A leucine in a loop of the target, with a binder helix wrapped against it, stood out at this site. The target was a bacterial recombinase family protein, possibly a single domain of it, and the binder was an 87-residue miniprotein. Every structure here, and every reported gain, loss or lack of change, was a computational estimate rather than a measurement.

Target sequence: AMKDIGYIRVSTEEQATQGVSLDAQKAKLEAYAGLYDIELVDIVIDAGQSAKSIERPGLQKALGMLDSGEVEAMVIVKLDRLTRSVKDLDWLLENFFADKFSLMS

Starting binder: SEIERIKEEFKQGKDPYEVFRKTLRAMLKLENPDIPSDSPEMISLYKLHGEVDKKIILLNGGTPEEAKKAYEQAQGDGPSQLRKFRQ

Modelled complex:
């Protein structure tokens, strides 16, 4: 089974709705992992955190696990959990997720 | 349209990782928690995402079964699997 890291982010506003978004995200990630035979090594959570910066502690932990090779992928329920910035999305995709398919050298 | 340009780039054999990034950018721009994910634009983007993931998996030595699974994973309003940067 592929080893993945689950990532959850809830904004301060979403937290005010009594954790519905957090529990729903966790359930979706667990169901997804079960459906596709994925080993979720952990689910890291950034509670009360804005999507406008990638300096969130949970996100940085998950990126570190990808960088070290401890996990092979990240699972998220929607792209806006990762970021709402097209610029930051481009940077994350280029530097931590699928990159050029073959070495040009 | 942006979606049609990305489709054409993919069809022409443009770098599949660049097509992947453009597709996810377009998805993020259209993604809205309050709007159903069944708009024609989002459906087109999910399909393109699946086709690109399938191609990337095959190029990286994945099996046809793994590629088919990734295609199916990309087709709905479900979670996304974002694979590790390759060295």
């Amino acid at each position: 089974a592929m080893k993945d890291i689950g990532y959850i982010r809830v904004s301060t506003e979403e937290q005010a709705t009594q954790g519905v978004s957090l529990d729903a995200q966790k359930a979706k990630l667990e169901a997804y992992a079960g459906l596709y035979d994925i080993e979720l090594v952990d689910i890291v959570i950034d509670a009360g955190q804005s999507a406008k910066s990638i300096e969130r502690p949970g996100l940085q932990k998950a990126l570190g696990m990808l960088d070290s090779g401890e996990v092979e992928a990240m699972v998220i329920v929607k792209l806006d959990r990762l970021t709402r910035s097209v610029k930051d999305l481009d940077w994350l995709l280029e530097n931590f997720f699928a990159d050029k398919f073959s070495l040009m050298s | 349209s942006e979606i049609e340009r990305i489709k054409e780039e993919f069809k022409q054999g443009k770098d599949p990782y660049e097509v992947f990034r453009k597709t996810l950018r377009a998805m993020l721009k259209l993604e809205n928690p309050d709007i159903p994910s069944d708009s024609p634009e989002m459906i087109s983007l999910y399909k393109l995402h699946g086709e690109v993931d399938k191609k990337i998996i095959l190029l990286n030595g994945g099996t046809p079964e793994e590629a088919k699974k990734a295609y199916e994973q990309a087709q709905g309003d479900g979670p996304s699997q974002l694979r590790k940067f390759r060295q």

That leucine was Leu79. The binder's second helix lay across it and the target's Val86, Leu89 and Leu93, while its fourth helix met the target's Tyr32 and Tyr36. Near its C-terminus, a short binder strand paired with the target's backbone at Met74 and Ile76.

The first mutant, S80D, altered a serine in that strand whose backbone hydrogen-bonded to the target's Ile76. Compared with the starting design, it was predicted to reduce affinity. No reliable pose emerged, so any reason was tentative, but a carboxylate may have been costly to shield from water where the strands met.

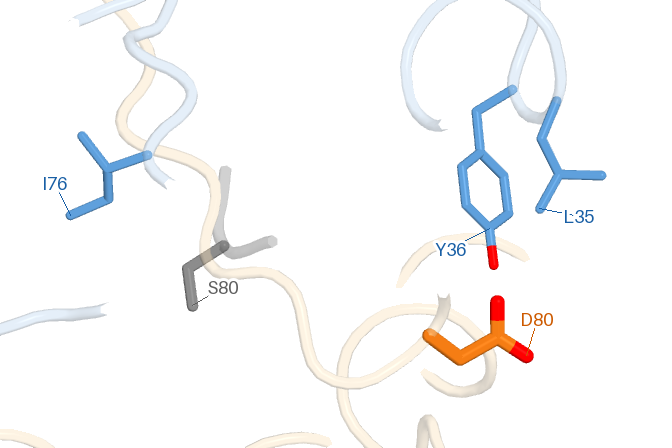
S80D laid onto the earlier pose near the target's Leu35, Tyr36 and Ile76, with the old side chain gray, the new one orange and target residues blue. Only one of the repeated predictions is pictured each time, with dashes for its possible hydrogen bonds; a bond that most other predictions lack is treated as absent in the text.

K69M replaced a lysine in the fourth helix that lay against the target's Tyr36 and hydrogen-bonded to its backbone. With this mutation, the modelled complex was about as stable as before. Methionine kept the packing without the hydrogen bond, suggesting that the bond contributed little. The starting design remained the best design so far.

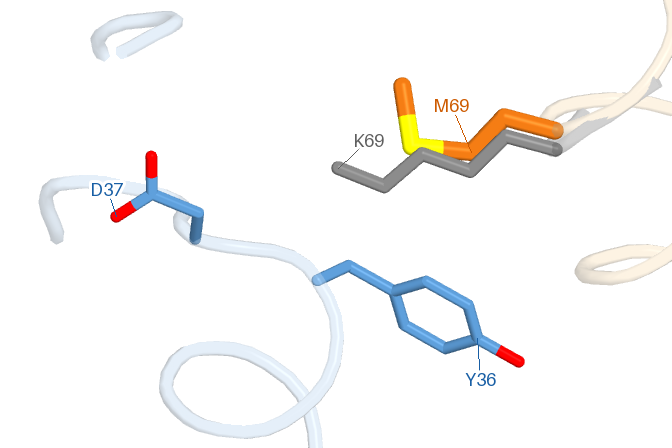
K69M beside the target's Tyr36 and Asp37.

R83K shortened a strand arginine that rested on the target's Ala73. The predicted outcome for engagement of the target was a large loss. The mutant could not be placed with confidence, and the arginine's modest contact did not explain why so conservative an exchange mattered.

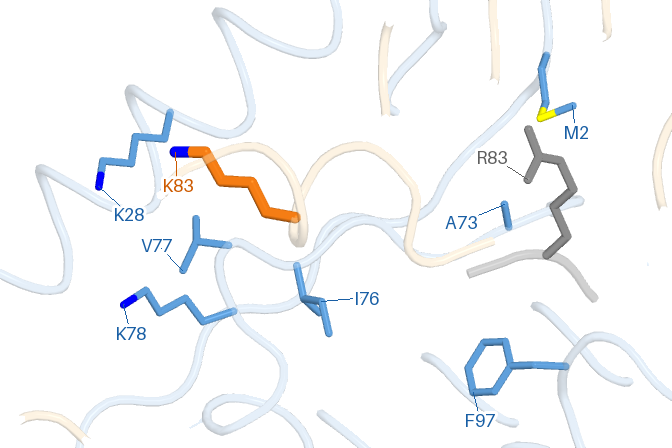
R83K laid onto the earlier pose, with the target's Met2, Ala73 and Phe97 among the residues drawn.

S37K changed a loop serine that only grazed the target's Lys78. Relative to the best design so far, it was predicted to lower affinity. Its pose was uncertain, although repulsion between the two lysines was a plausible cause.

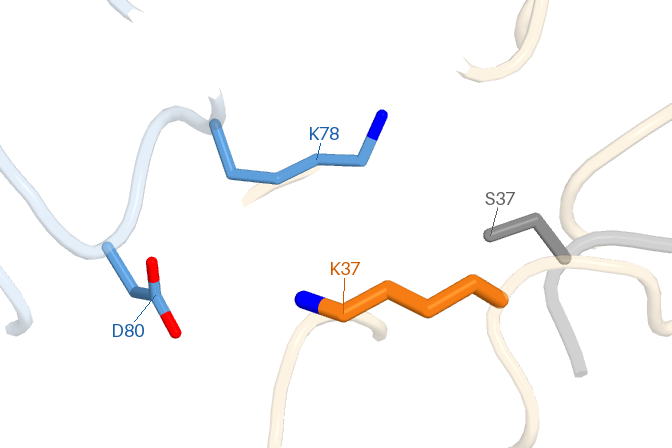
S37K near the target's Lys78 and Asp80.

R21H acted on the second helix, where the arginine leaned on the target's Leu93 and Glu94. Once the binder acquired it, the computed stability of the complex stayed about the same. Histidine reached both residues too, so arginine's length and full charge seemed dispensable. The mutation was not kept.

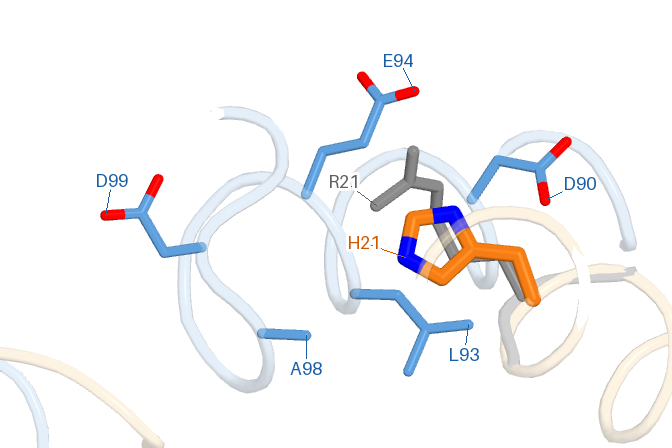
R21H with the target's Leu93, Glu94 and their neighbors.

L28Q replaced a leucine of the same helix that nestled among the target's Leu79, Thr83, Arg84, Val86 and Leu89. Its effect on predicted engagement was a large loss, and no dependable pose was found. Glutamine is near leucine in size, but its amide needs hydrogen-bond partners, which this largely nonpolar pocket probably could not supply.

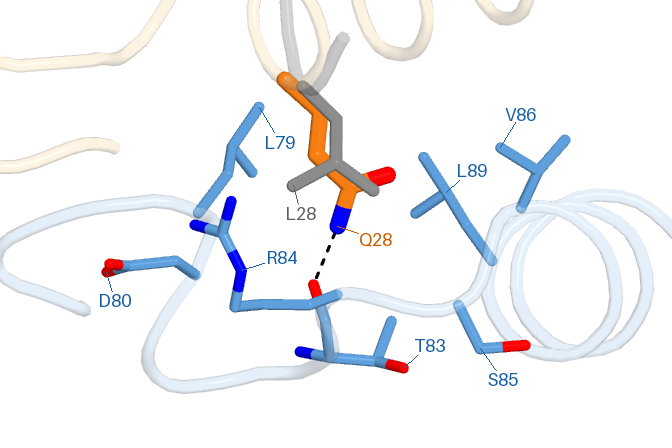
L28Q among the target's Leu79, Thr83, Arg84, Val86 and Leu89.

F85I changed a phenylalanine in the binder's tail that brushed the target's Phe97, Ala98 and Asp99. It was predicted to preserve affinity. Isoleucine settled against the target's Ala98 and Lys100, while the binder's Met27 lost touch with the target's Leu79. The tail apparently accepted either hydrophobic shape, and phenylalanine stayed.

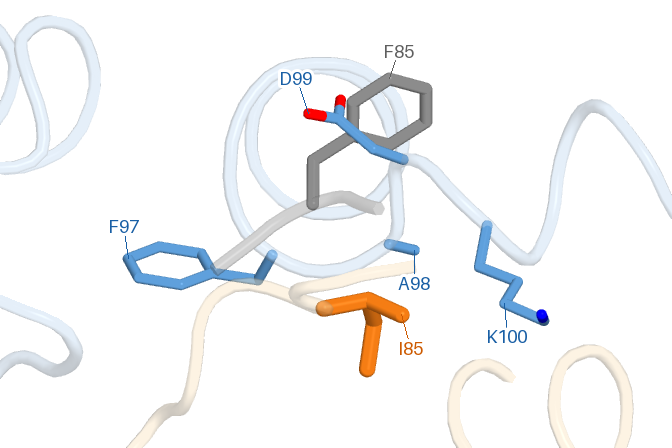
F85I near the target's Phe97, Ala98, Asp99 and Lys100, with the old binder laid onto the new pose.

R83N returned to the strand arginine over the target's Ala73. The complex carrying it was modelled to be about as stable as before. Asparagine kept that contact and added the target's Phe101, but was not adopted. Since a short, neutral residue served where lysine had not, neither charge nor length alone accounted for this position.

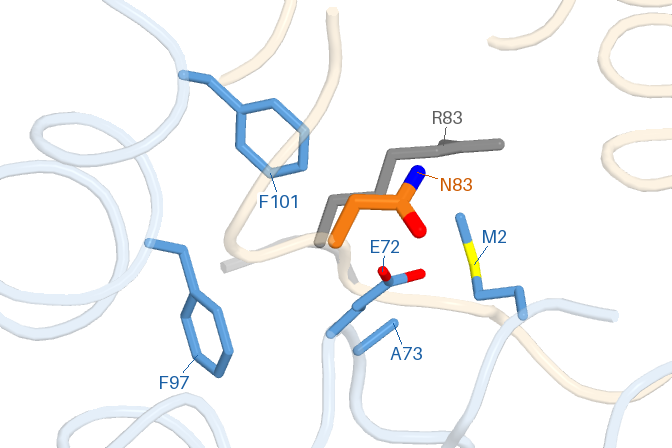
R83N with the target's Ala73, Phe97 and Phe101 among the residues drawn.

R21K revisited the arginine lying on the target's Leu93 and Glu94. The computed outcome for engagement was essentially no change. Lysine stayed on Leu93 and formed a salt bridge with Glu94, perhaps worth little because water competes for exposed charges. Arginine was retained.

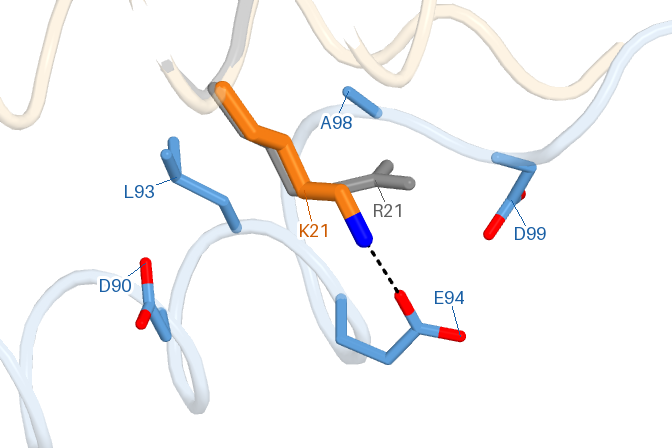
R21K with the target's Leu93, Glu94 and their neighbors.

L59I altered a leucine in the third helix that had no lasting contact with the target. Against the best design so far, it was expected to leave affinity about the same. Isoleucine made no steady contact either, as seemed natural for a position outside the interface.

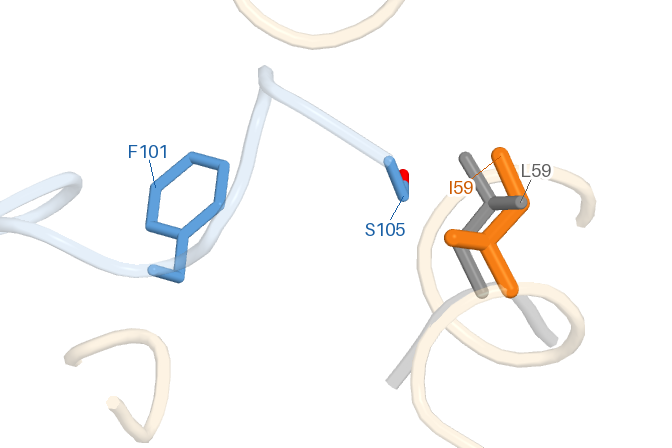
L59I with the target's Phe101 and Ser105.

L59E put a negative charge in place of the same noncontacting leucine. With it, the modelled complex was again about as stable as before. Glutamate also stayed clear of the target, which probably explained the tolerance, and neither mutation here was carried forward.

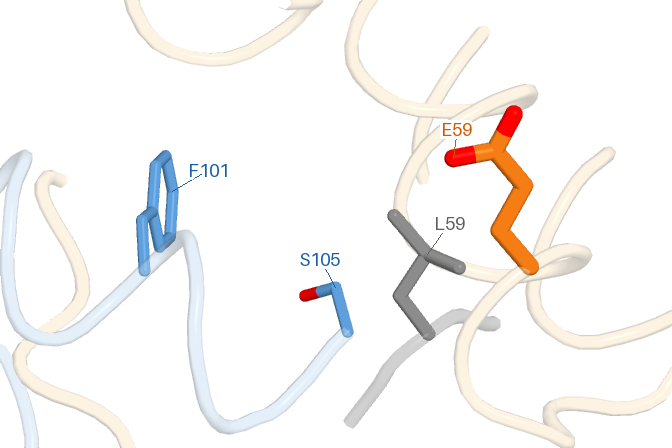
L59E with the target's Phe101 and Ser105.

K84I replaced the lysine just past the binder's strand, which touched the target's Leu66 and paired backbone to backbone with its Glu72. The result for predicted engagement was a large loss, with no trustworthy pose. Isoleucine can make the same backbone bond, so the trouble may have been its branched shape or the missing reach and amino group of lysine.

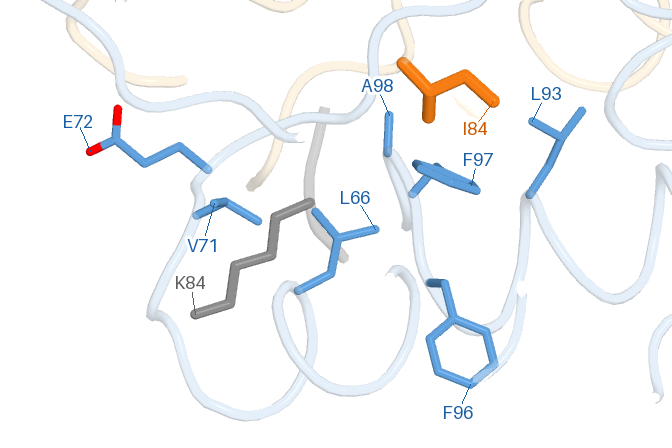
K84I laid onto the earlier pose, with the target's Leu66, Glu72 and Phe97 among the residues drawn.

L28K brought a positive charge to the leucine position enclosed by the target's Leu79, Val86, Leu89 and their neighbors. It was predicted to reduce affinity sharply. As with glutamine, the binder found no convincing placement. Together, the two mutants suggested that this pocket resisted burial of a polar group, charged or not.

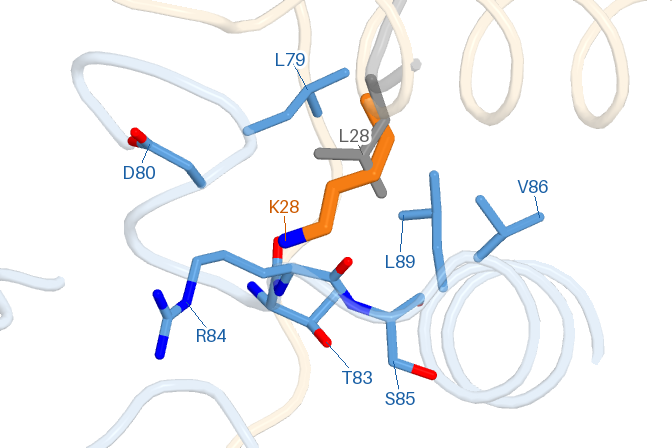
L28K laid onto the earlier pose among the target's Leu79, Thr83, Arg84, Val86 and Leu89.

F20I changed a phenylalanine in the second helix that lay on the target's Ala98. With this mutation, the complex was computed to be far less stable, and its pose was unresolved. A smaller, branched residue may have failed to reach the target, or may have disturbed the binder's own packing.

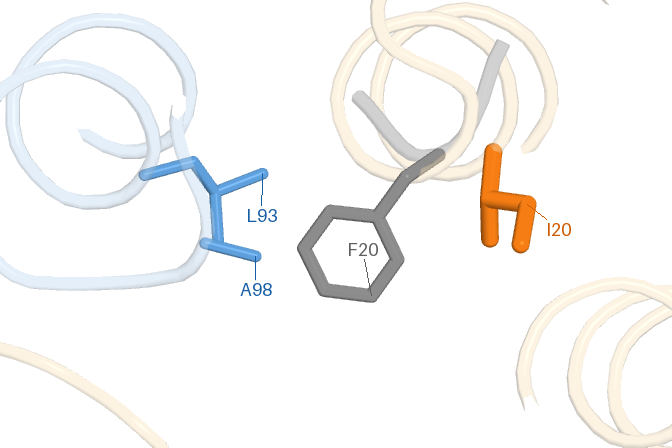
F20I laid onto the earlier pose near the target's Leu93 and Ala98.

Q81I replaced a strand glutamine that hydrogen-bonded to the target's Asp4 and touched its Tyr32 and Ala73. The predicted outcome for engagement was an improvement. Isoleucine gave up the hydrogen bond and packed against the target's Ala73 and Val75, while the binder's Gln73 gained a backbone hydrogen bond to the target's Tyr32. A branched, nonpolar residue probably suited both the strand conformation and this hydrophobic surface. The mutant became the best design so far.

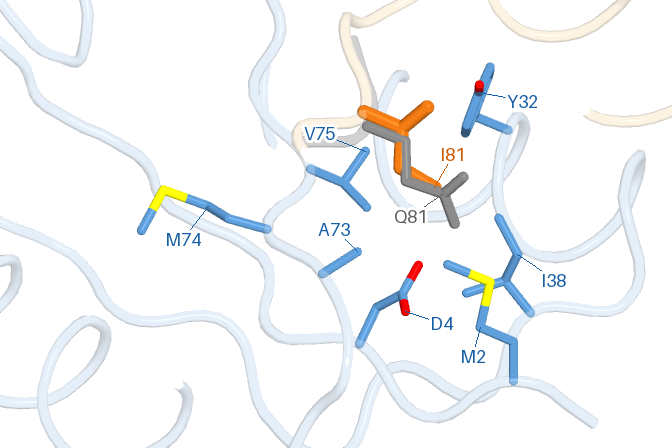
Q81I with the target's Asp4, Tyr32, Ala73 and Val75 among the residues drawn.

P79G, made on that design, removed the proline before the binder's strand, which had rested against the target's Lys28, Leu29 and Tyr32. It was predicted to enhance affinity. Glycine only skimmed the target's Tyr32, Ile76 and Val77, but the binder's Asp77 now packed against and hydrogen-bonded to the target's Tyr36. A freer backbone may have let the loop settle, outweighing the lost packing. The best design so far now carried Q81I+P79G.

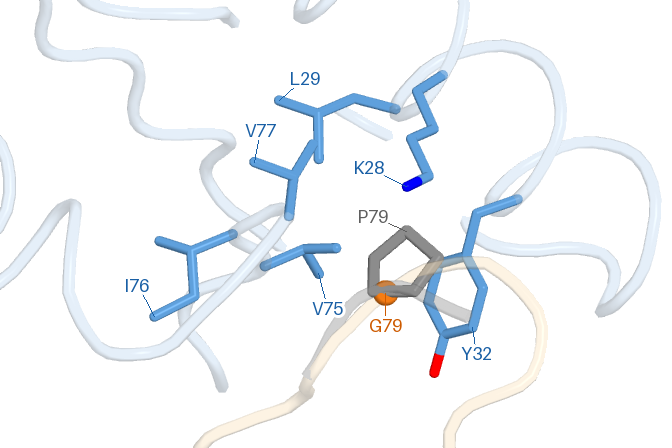
P79G near the target's Lys28, Leu29, Tyr32, Ile76 and Val77.

I81S then put a small polar residue in place of the isoleucine on the target's Ala73 and Val75. The modelled complex became far less stable. Serine made only glancing contacts further along, at the target's Ile76, Val77 and Lys78, and the binder's Tyr17, Phe20 and Arg21 each lost a contact. The isoleucine had apparently helped hold the strand in position, and it was kept.

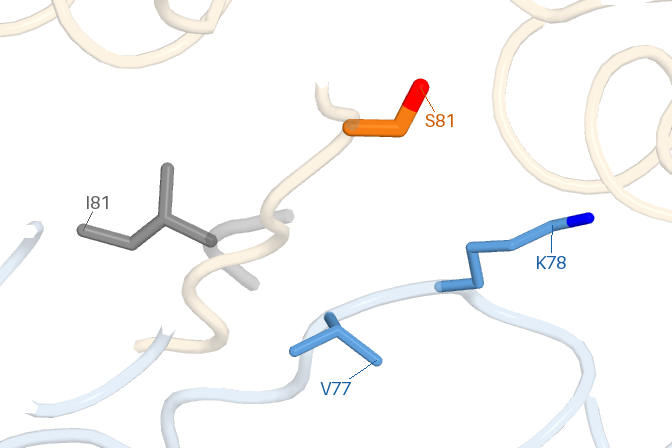
I81S near the target's Val77 and Lys78, with the old binder laid onto the new pose.

S80I, also made on Q81I+P79G, changed the serine whose backbone bonded to the target's Ile76. Its effect on computed engagement was a large improvement. Isoleucine preserved that bond and added packing against the target's Lys78 and Leu79, and the binder's Lys84 formed hydrogen bonds to the backbone of the target's Leu66 and Asp67. Unlike the aspartate tried earlier, it favored a strand and offered a nonpolar surface, which likely explained the gain. Q81I+P79G+S80I became the best design so far.

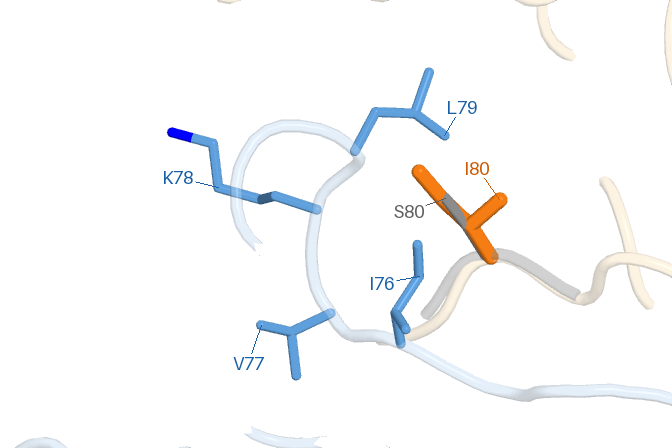
S80I with the target's Ile76, Val77, Lys78 and Leu79.

I81S was tried on this background, where the isoleucine touched the target's Met2 and Ala73. Compared with the best design so far, it was predicted to reduce affinity greatly. Serine sat only loosely near those residues, and the binder's Lys84 lost its hydrogen bonds to the target's Leu66 and Asp67. The neighboring isoleucine evidently could not make up for the missing nonpolar bulk.

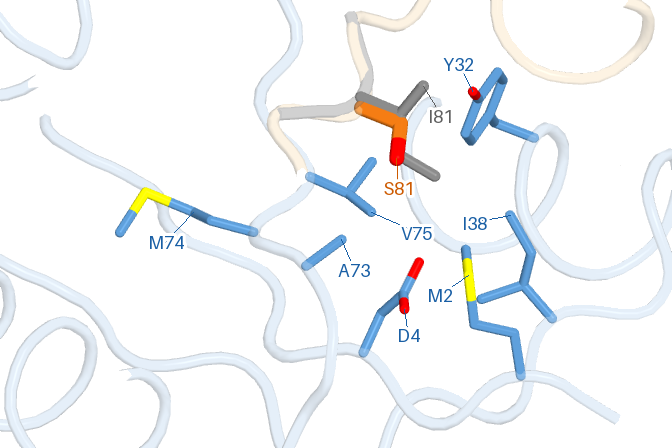
I81S with the target's Met2, Tyr32, Ala73 and Val75 among the residues drawn.

The best design overall was therefore Q81I+P79G+S80I, with a confidently modelled interface and predicted binding far better than at the start.

Final binder: SEIERIKEEFKQGKDPYEVFRKTLRAMLKLENPDIPSDSPEMISLYKLHGEVDKKIILLNGGTPEEAKKAYEQAQGDGGIILRKFRQ

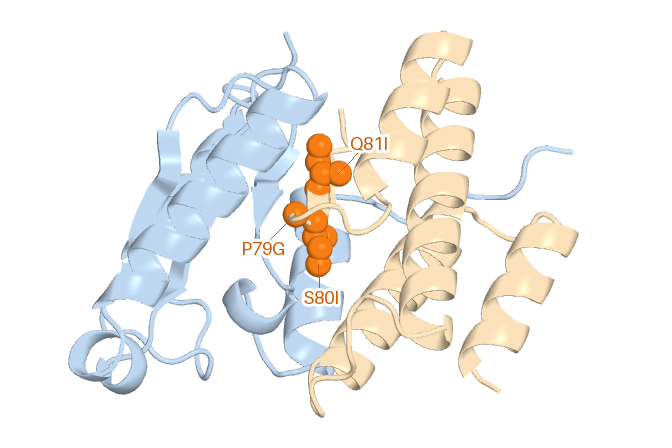
The whole final complex, with the target pale blue, the binder pale orange and the side chains that differ from the start as orange spheres.

The predictions favored a binder that paired a strand with the target's backbone around Met74 and Ile76 and backed it with branched, nonpolar side chains. On the binder, that meant Ile80 against the target's Lys78 and Leu79, and Ile81 over its Met2 and Ala73, preceded by a flexible Gly79 and followed by Lys84 reaching the backbone of the target's Leu66 and Asp67. On the second helix, they favored the aliphatic Leu28 in the pocket between the target's Leu79, Val86 and Leu89, and the aromatic Phe20 against its Leu93 and Ala98.

Binder positions 21, 59, 69 and 85 tolerated the mutations tried without a predicted gain. The computed results argued against polar or charged residues at binder position 28, aspartate at 80, serine at 81, isoleucine at 20 or 84, and lysine at 37 or, for unexplained reasons, at 83.